The target, a surface-adhesin protein E-like domain-containing protein from a Burkholderiaceae bacterium, poses a problem of mixed chemistry. Its strands expose nonpolar side chains among polar ones, flanked by a serine-rich loop and a helix bearing an aspartate. A binder must cover the nonpolar surface without leaving the neighbouring polar groups unpaired.

Target sequence: MDLREVNVFVLSNYVFQTSSGEKSVLVRQRLDCNRGRYKILAFKSFSKTNAKGNMIISNGVSKGWLYIAPRTPDSILQKIVCSG

Starting binder, a nanobody: QVQLQESGGGLVQPGGSLRLSCAASGSTSGIYLMGWYRQAPGKQRELVAAIEIGGSTNYADSVKGRFTISRDNAKNTVYLQMNSLKPEDTAVYYCTAADFMRAREYWGQGTQVTVSS

This is the structural model for those sequences.
């Protein structure tokens, strides 16, 4: 029973276009609230902000668990998603 | 913040090999893509090779079959194995990393590769 694992989509808008032409990236993650860890399940990147324009990269990823460091943007996301 | 430190550049004769390394340090948990760009004098910066966190790779046509990008996730380090080097590979090679959590692309300071007899 995996009651404290949550799927989360994170949309990030780049202030400056990347060298690959990206202005946004959408990432699907699975957070393990009990252990303070997450893994990246998939990502797509786009030529305009807010996941608009042309899709530049699309990948399903089976990456191992990453542990969330305190006082990072990752830890803020964890507190919001895992509270409750 | 992410800091990228390149190493492994140098002078090599045509047909030789070099291995570049790029170590990422700092808050690296949001990095989903790392790669190498190069810029020769008077030329535009161009992609050489990139590797996604899932292992998928992409190469410029001019280096396919000669260069191999790889990643050691435990060390947050990417490598560029450059074989069969040619004078036209002479350039400053820059490591890059894209970070979705901070919405930033990071660049190293570059390492010089010179292929000359």
């Amino acid at each position: 029973m995996d009651l404290r694992e949550v799927n989360v989509f994170v949309l990030s808008n780049y202030v400056f276009q990347t060298s690959s032409g990206e202005k946004s990236v959408l990432v699907r993650q699975r957070l393990d609230c009990n252990r303070g860890r997450y893994k990246i399940l998939a990502f797509k990147s786009f030529s305009k902000t807010n996941a608009k324009g042309n899709m530049i990269i699309s990948n399903g990823v089976s990456k191992g668990w990453l542990y969330i460091a305190p006082r990072t943007p990752d830890s803020i996301l964890q507190k919001i998603v895992c509270s409750g | 913040q992410v800091q990228l430190q390149e190493s492994g550049g140098g002078l090599v004769q045509p047909g030789g090999s070099l291995r570049l390394s790029c170590a990422a340090s700092g808050s690296t948990s949001g990095i989903y893509l790392m790669g190498w760009y190069r810029q020769a004098p008077g030329k535009q910066r161009e992609l050489v090779a990139a590797i996604e966190i899932g292992g998928s790779t992409n190469y410029a046509d001019s280096v396919k079959g000669r260069f191999t990008i790889s990643r050691d996730n435990a060390k947050n380090t990417v490598y560029l194995q450059m074989n069969s080097l040619k004078p036209e590979d002479t350039a400053v090679y820059y490591c890059t990393a894209a970070d979705f959590m901070r919405a930033r692309e990071y660049w190293g300071q570059g390492t010089q590769v010179t292929v000359s007899s």

Residues are numbered sequentially along each chain, not by an antibody scheme. All structures and binding outcomes here are computed predictions, with none measured experimentally. Each mutant is made from the baseline, the best design so far, and replaces it only if predicted to be better. Changes are always to the binder, mostly in its binding loops, CDR1 to CDR3.

## Tyrosine at 100

The first mutant has tyrosine in place of Phe100, a CDR3 residue that lies against target Val27, Gln29 and Ile40 and makes a backbone hydrogen bond to Ser12. The predicted verdict is improved binding, and this becomes the baseline. Tyrosine keeps the Ser12 bond and nonpolar packing, reaches target Val10, and hydrogen-bonds to Gln29. Its hydroxyl probably satisfies an amide that phenylalanine can only cover.

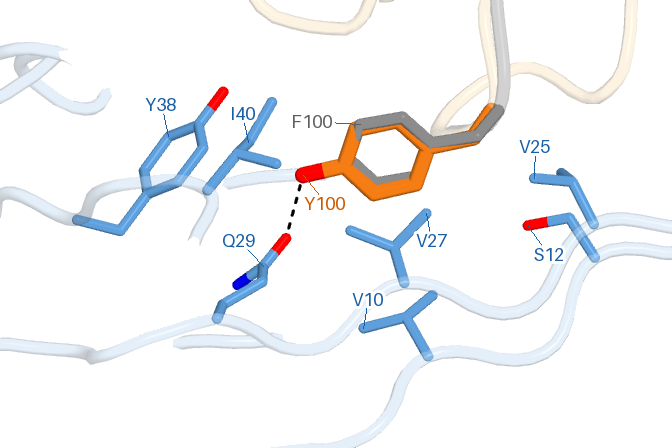
Tyrosine in place of Phe100 near target Val10, Ser12, Val27 and Gln29, with the old side chain gray, the new one orange and the target blue. These views use one predicted model apiece and draw its polar contacts as dashes; the text counts only contacts that most of the models share.

## Leucine at 52

Leucine stands in place of Glu52, which in CDR2 contacts target Phe43 and hydrogen-bonds to Asn59. Predicted binding trails that of the baseline. The complex cannot be modelled reliably, but leucine's inability to bond with the asparagine is a plausible cause.

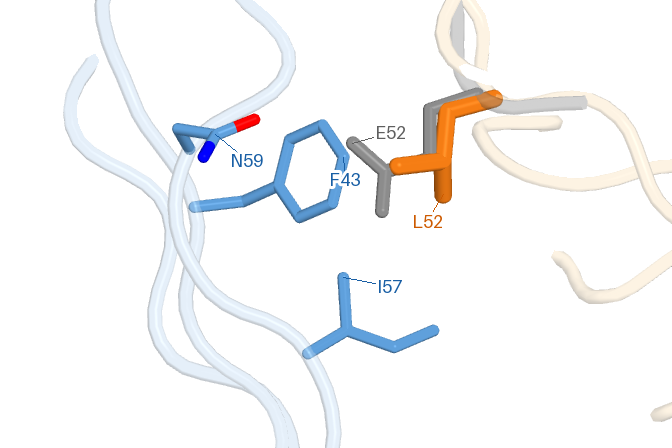
Leucine in place of Glu52, with target Phe43, Ile57 and Asn59.

## Tryptophan at 30, isoleucine at 32

CDR1 receives tryptophan in place of Gly30, which grazes target Tyr38, and isoleucine in place of Tyr32, which bonds to target Tyr14 and rests on Val25 and Phe43. In predicted binding, this is a large step backward. No dependable structure emerges; added bulk, loss of the phenol, or both could be responsible.

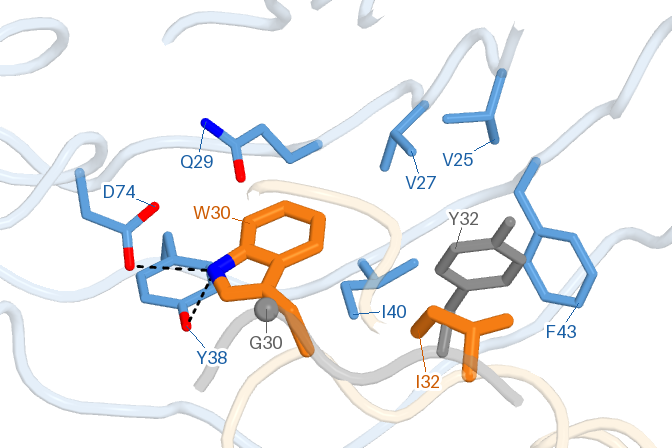
Tryptophan in place of Gly30 and isoleucine in place of Tyr32, with target Val25, Tyr38 and Phe43.

## Arginine at 98

Arginine is put in place of Ala98, a CDR3 residue only just within reach of target Tyr14. The computed verdict is essentially unchanged binding, so the baseline stays. Arginine meets target Thr18, hydrogen-bonds to Ser19 and Ser20, and forms a salt bridge with Glu22. These contacts may only repay the cost of desolvating and ordering a long, charged side chain.

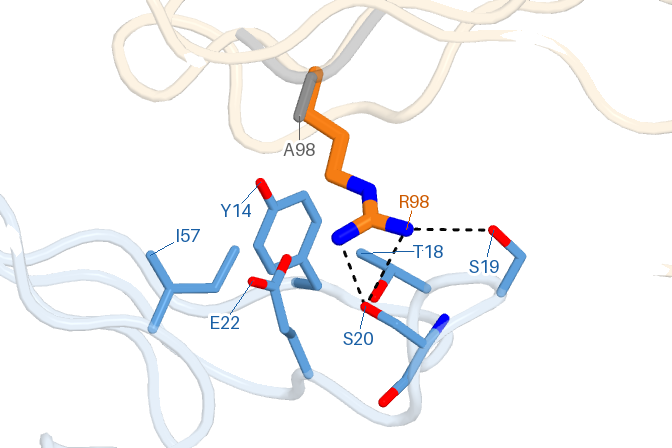
Arginine in place of Ala98, with target Thr18, Ser19, Ser20 and Glu22.

## Leucine at 53

This mutant carries leucine in place of Ile53, which in CDR2 lightly brushes target Ile40, Phe43 and Val61. Its predicted binding resembles that of the baseline, and it is set aside. Leucine sits more closely against Ile40 and Phe43, and small contacts appear elsewhere, yet the two isomers seem to serve this nonpolar patch about equally.

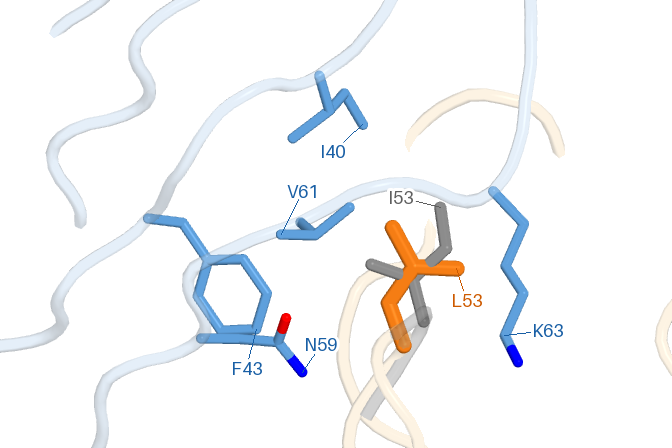
Leucine in place of Ile53, with target Ile40, Phe43 and Val61.

## Arginine at 98, tryptophan at 101

Arginine in place of Ala98, near target Tyr14, is now combined with tryptophan in place of Met101, which touches target Asp74. In predicted binding, the pair is a large improvement and becomes the baseline. Arginine repeats its earlier contacts, while the indole spreads across target Val10, Pro73, Asp74 and Leu77 and hydrogen-bonds to Asp74. Binder Ala103 gains a backbone bond to target Val15, although Ser29 and Arg102 of the binder lose contacts. Since arginine alone makes little difference, tryptophan probably drives the gain, possibly in cooperation with it.

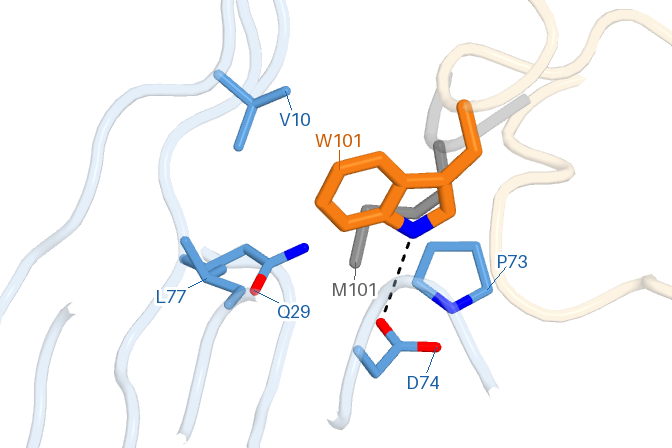
Tryptophan in place of Met101, with target Val10, Pro73, Asp74 and Leu77.

## Aspartate at 56, serine at 100

Here aspartate stands in place of Ser56, a CDR2 residue at the fringe of target Asn59, and serine in place of Tyr100, which covers target Val10, Val27 and Ile40 and bonds to Ser12 and Gln29. The predicted verdict is sharply reduced binding. The binder's placement becomes uncertain. Serine would leave the nonpolar patch bare, though the aspartate may also contribute.

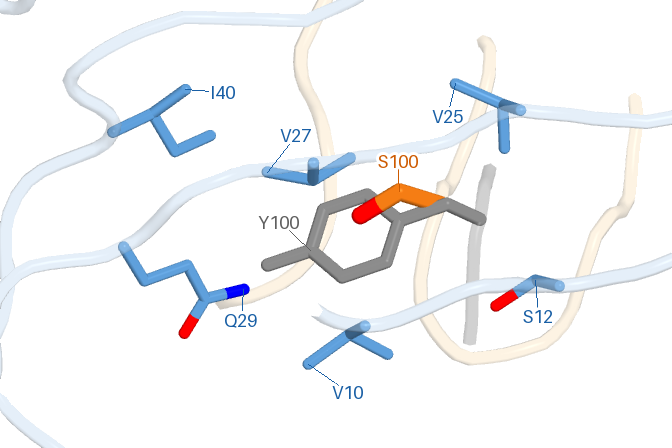
Serine in place of Tyr100, with target Val10, Val27, Gln29 and Ile40.

## Phenylalanine at 54

CDR2 takes phenylalanine in place of Gly54, which scarcely reaches target Val61 and Lys63. Modelled binding falls behind that of the baseline. The new residue contacts target Ile40 through Phe43 and Asn59 through Lys63, with a backbone bond to Lys63. However, binder Tyr32 stops packing against target Tyr14, and binder Ala103 loses its bond to Val15. The bulk may shift the nanobody, buying local contact at the other loops' expense.

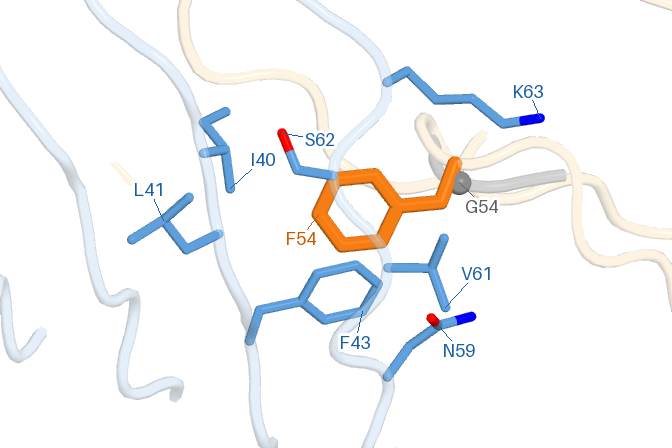
Phenylalanine in place of Gly54, with target Ile40, Phe43, Val61 and Lys63.

## Threonine at 29, isoleucine at 33

The CDR1 changes are threonine in place of Ser29, which hydrogen-bonds to target Asp74, and isoleucine in place of Leu33, in faint contact with target Ile57. In predicted binding, this is an improvement, and both are carried forward. Threonine preserves the Asp74 bond, and isoleucine settles against target Phe43. That packing, or a loop stiffened by β-branching, could explain the gain, but neither change is tested alone.

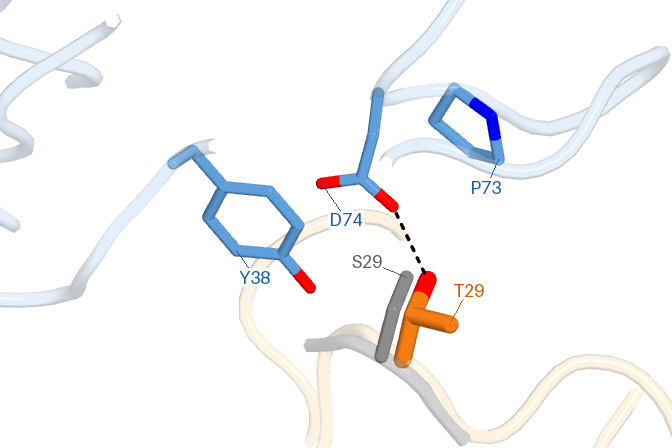
Threonine in place of Ser29, with target Tyr38, Pro73 and Asp74.

## Valine at 52, lysine at 101

Valine is introduced in place of Glu52, the partner of target Phe43 and Asn59, with lysine in place of Trp101, which covers target Val10, Pro73 and Leu77. The computed verdict is reduced binding. Valine touches both of glutamate's partners but cannot bond to Asn59, a role binder Ser56 takes up. Lysine bonds to target Tyr38 and forms a salt bridge with Asp74, which loses its bond to binder Thr29. The new polar contacts apparently cannot replace what the two changes remove.

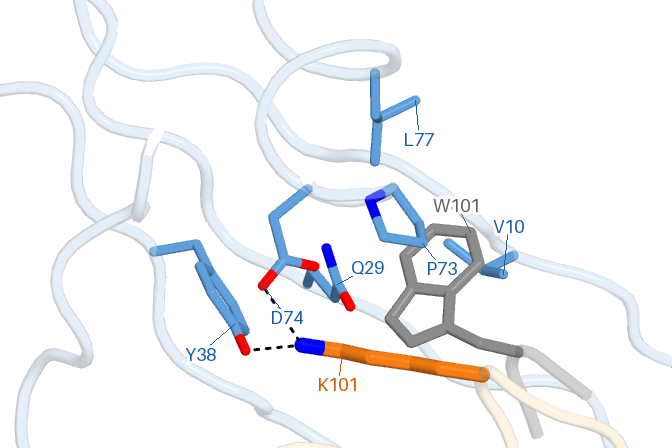
Lysine in place of Trp101, with target Tyr38, Pro73, Asp74 and Leu77.

## Isoleucine at 100

This mutant has isoleucine in place of Tyr100, which lies on target Val10 and Val27 and bonds to Ser12 and Gln29. Its predicted binding trails far behind the baseline. No trustworthy arrangement is found. Hydrophobicity alone seems insufficient, as isoleucine lacks both the flat ring and the hydroxyl.

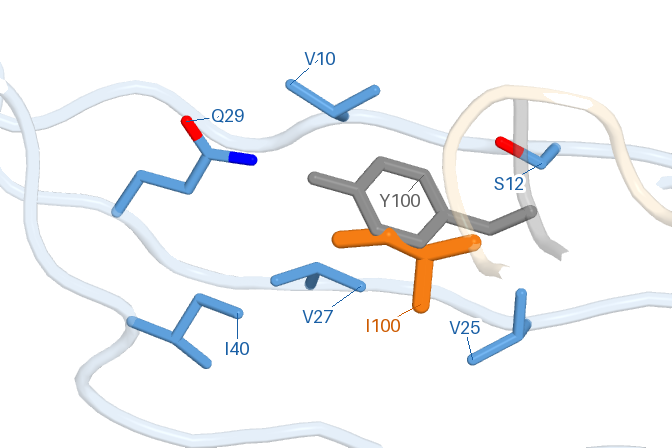
Isoleucine in place of Tyr100, with target Val10, Ser12, Val27 and Gln29.

## Tyrosine at 52, isoleucine at 54

CDR2 receives tyrosine in place of Glu52, which meets target Phe43 and Asn59, and isoleucine in place of Gly54, beside target Val61. In modelled binding, this is a major step backward. Tyrosine contacts target Phe43, Ile57 and Asn59 without the hydrogen bond, and isoleucine contacts Asn59 and Val61. Binder Tyr32 and Ile53 lose their packing against target Tyr14 and Val61, respectively, suggesting again that a bulkier CDR2 disturbs the fit.

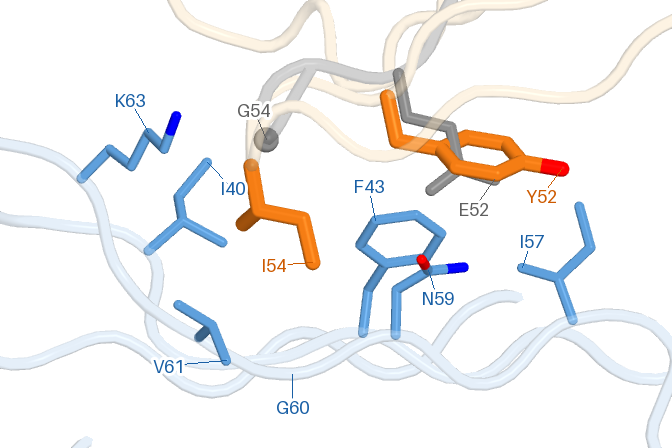
Tyrosine in place of Glu52 and isoleucine in place of Gly54, with target Phe43, Ile57, Asn59 and Val61.

## Glutamine at 105

Glutamine is put in place of Glu105, a CDR3 residue that touches target Thr18 and bonds to both the backbone and side chain of Ser19. The predicted verdict is greatly reduced binding. The model settles on no reliable complex. As the shape hardly changes, the loop probably needs the carboxylate, a stronger hydrogen-bond acceptor than the amide.

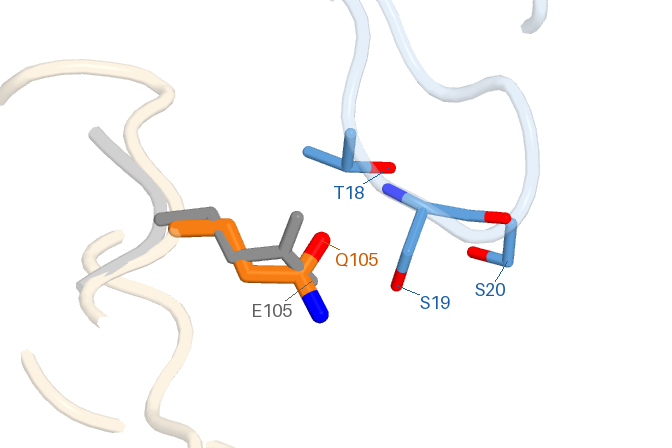
Glutamine in place of Glu105, laid onto the earlier design's pose, with target Thr18, Ser19 and Ser20.

## Tyrosine at 53 and 98

Tyrosine stands in place of both Ile53, which rests on target Ile40 and Val61, and Arg98, which engages target Thr18, Ser19, Ser20 and Glu22. Computed binding falls far short of the baseline. The binding geometry is left unresolved. Crowding at 53 and loss of the salt bridge at 98 are both possible causes.

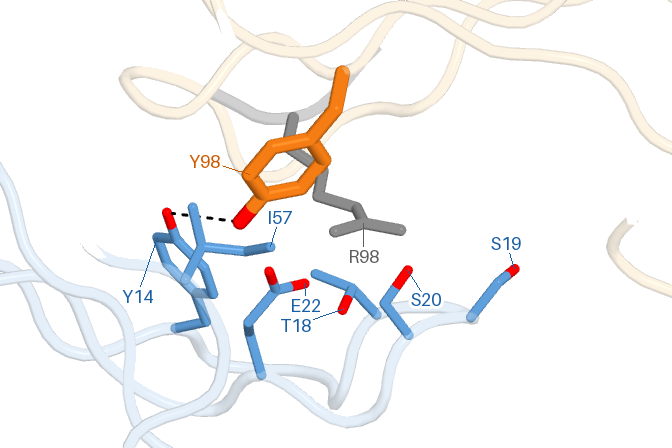
Tyrosine in place of Arg98, with target Thr18, Ser19, Ser20 and Glu22.

## Phenylalanine at 101

This mutant carries phenylalanine in place of Trp101, which spans target Val10, Pro73 and Leu77. In predicted binding, it is a large step backward. The smaller ring touches Pro73 and Asp74 but misses Val10 and Leu77. Binder Thr29 gains a backbone bond to target Tyr38, while binder Tyr32 loses packing against Tyr14. The indole's reach from helix to strand appears to matter more than aromaticity itself.

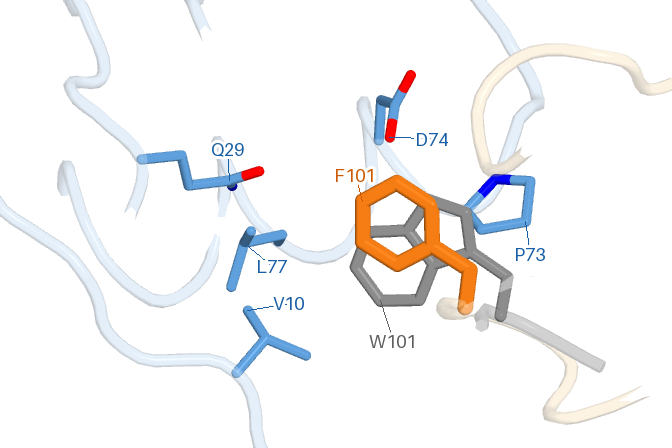
Phenylalanine in place of Trp101, with target Val10, Pro73, Asp74 and Leu77.

## Serine at 32, arginine at 100

Serine is introduced in place of Tyr32, which contacts target Tyr14, Val25 and Phe43, and arginine in place of Tyr100, which contacts target Val10, Ser12, Val27 and Gln29. The modelled verdict is much weaker binding. No credible complex results. Both changes strip rings from nonpolar surface, and their effects cannot be separated.

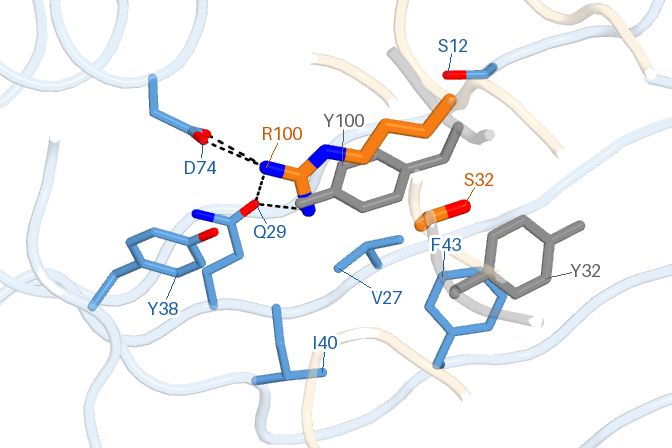
Serine in place of Tyr32 and arginine in place of Tyr100, with target Ser12, Val27, Gln29 and Phe43.

## Aspartate at 101

Aspartate stands in place of Trp101, the cover for target Val10, Pro73 and Leu77. Predicted binding lags far behind the baseline. The structure is too uncertain to interpret, but aspartate would likely expose this patch and bring a like charge near target Asp74.

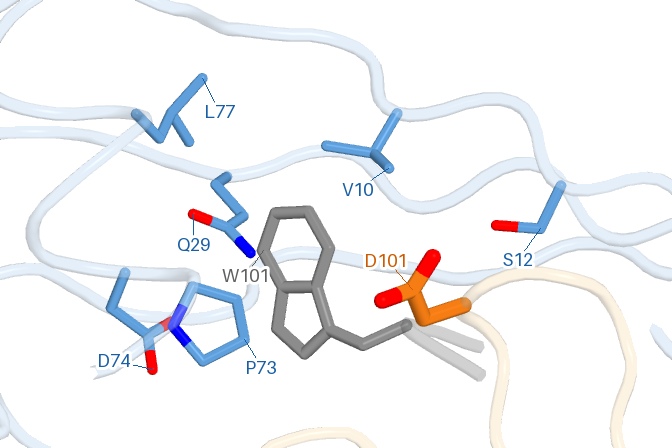
Aspartate in place of Trp101, laid onto the earlier design's pose, with target Val10, Pro73, Asp74 and Leu77.

## Asparagine at 27, lysine at 32

CDR1 takes asparagine in place of Ser27, which skims target Pro73, and lysine in place of Tyr32, the partner of target Tyr14, Val25 and Phe43. In predicted binding, this is a large setback. The binder again has no well-defined position. Every mutant lacking Tyr32 fares very poorly, which implicates its phenol, although each also carries another change.

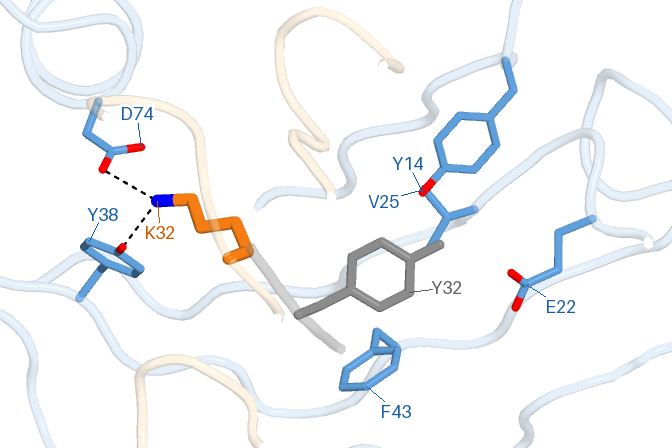
Lysine in place of Tyr32, with target Tyr14, Glu22, Val25 and Phe43.

## What the site asks of a binder

The best design combines Thr29, Ile33, Arg98, Tyr100 and Trp101. It has a confidently modelled interface and is predicted to bind far better than the starting nanobody.

Final sequence: QVQLQESGGGLVQPGGSLRLSCAASGSTTGIYIMGWYRQAPGKQRELVAAIEIGGSTNYADSVKGRFTISRDNAKNTVYLQMNSLKPEDTAVYYCTARDYWRAREYWGQGTQVTVSS

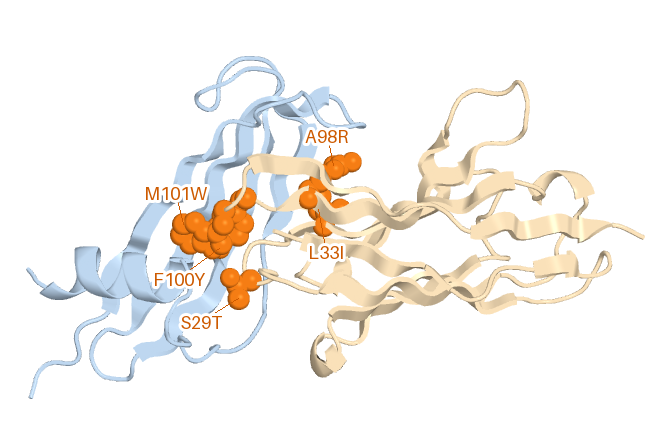
The whole final complex, with the target pale blue, the binder pale orange and side chains that differ from the start as orange spheres.

The predictions favor an interface carried by large aromatics and specific hydrogen-bond acceptors. Binder position 100 suits tyrosine, covering target Val10 and Val27 while bonding to Gln29, and 101 suits tryptophan, spanning target Val10, Pro73 and Leu77. Tyrosine at 32 is supported less directly. Glutamate is preferred at 105, facing target Ser19, and at 52, facing target Asn59. Around this core, binder Arg98 pairs with target Glu22 but offers little alone, Thr29 and Ile33 are favored as a pair, and 53 accepts isoleucine or leucine.

The predictions argue against shrinking or charging the aromatic positions, removing either carboxylate, or adding bulk at Gly54, where extra contact comes with losses elsewhere in the interface.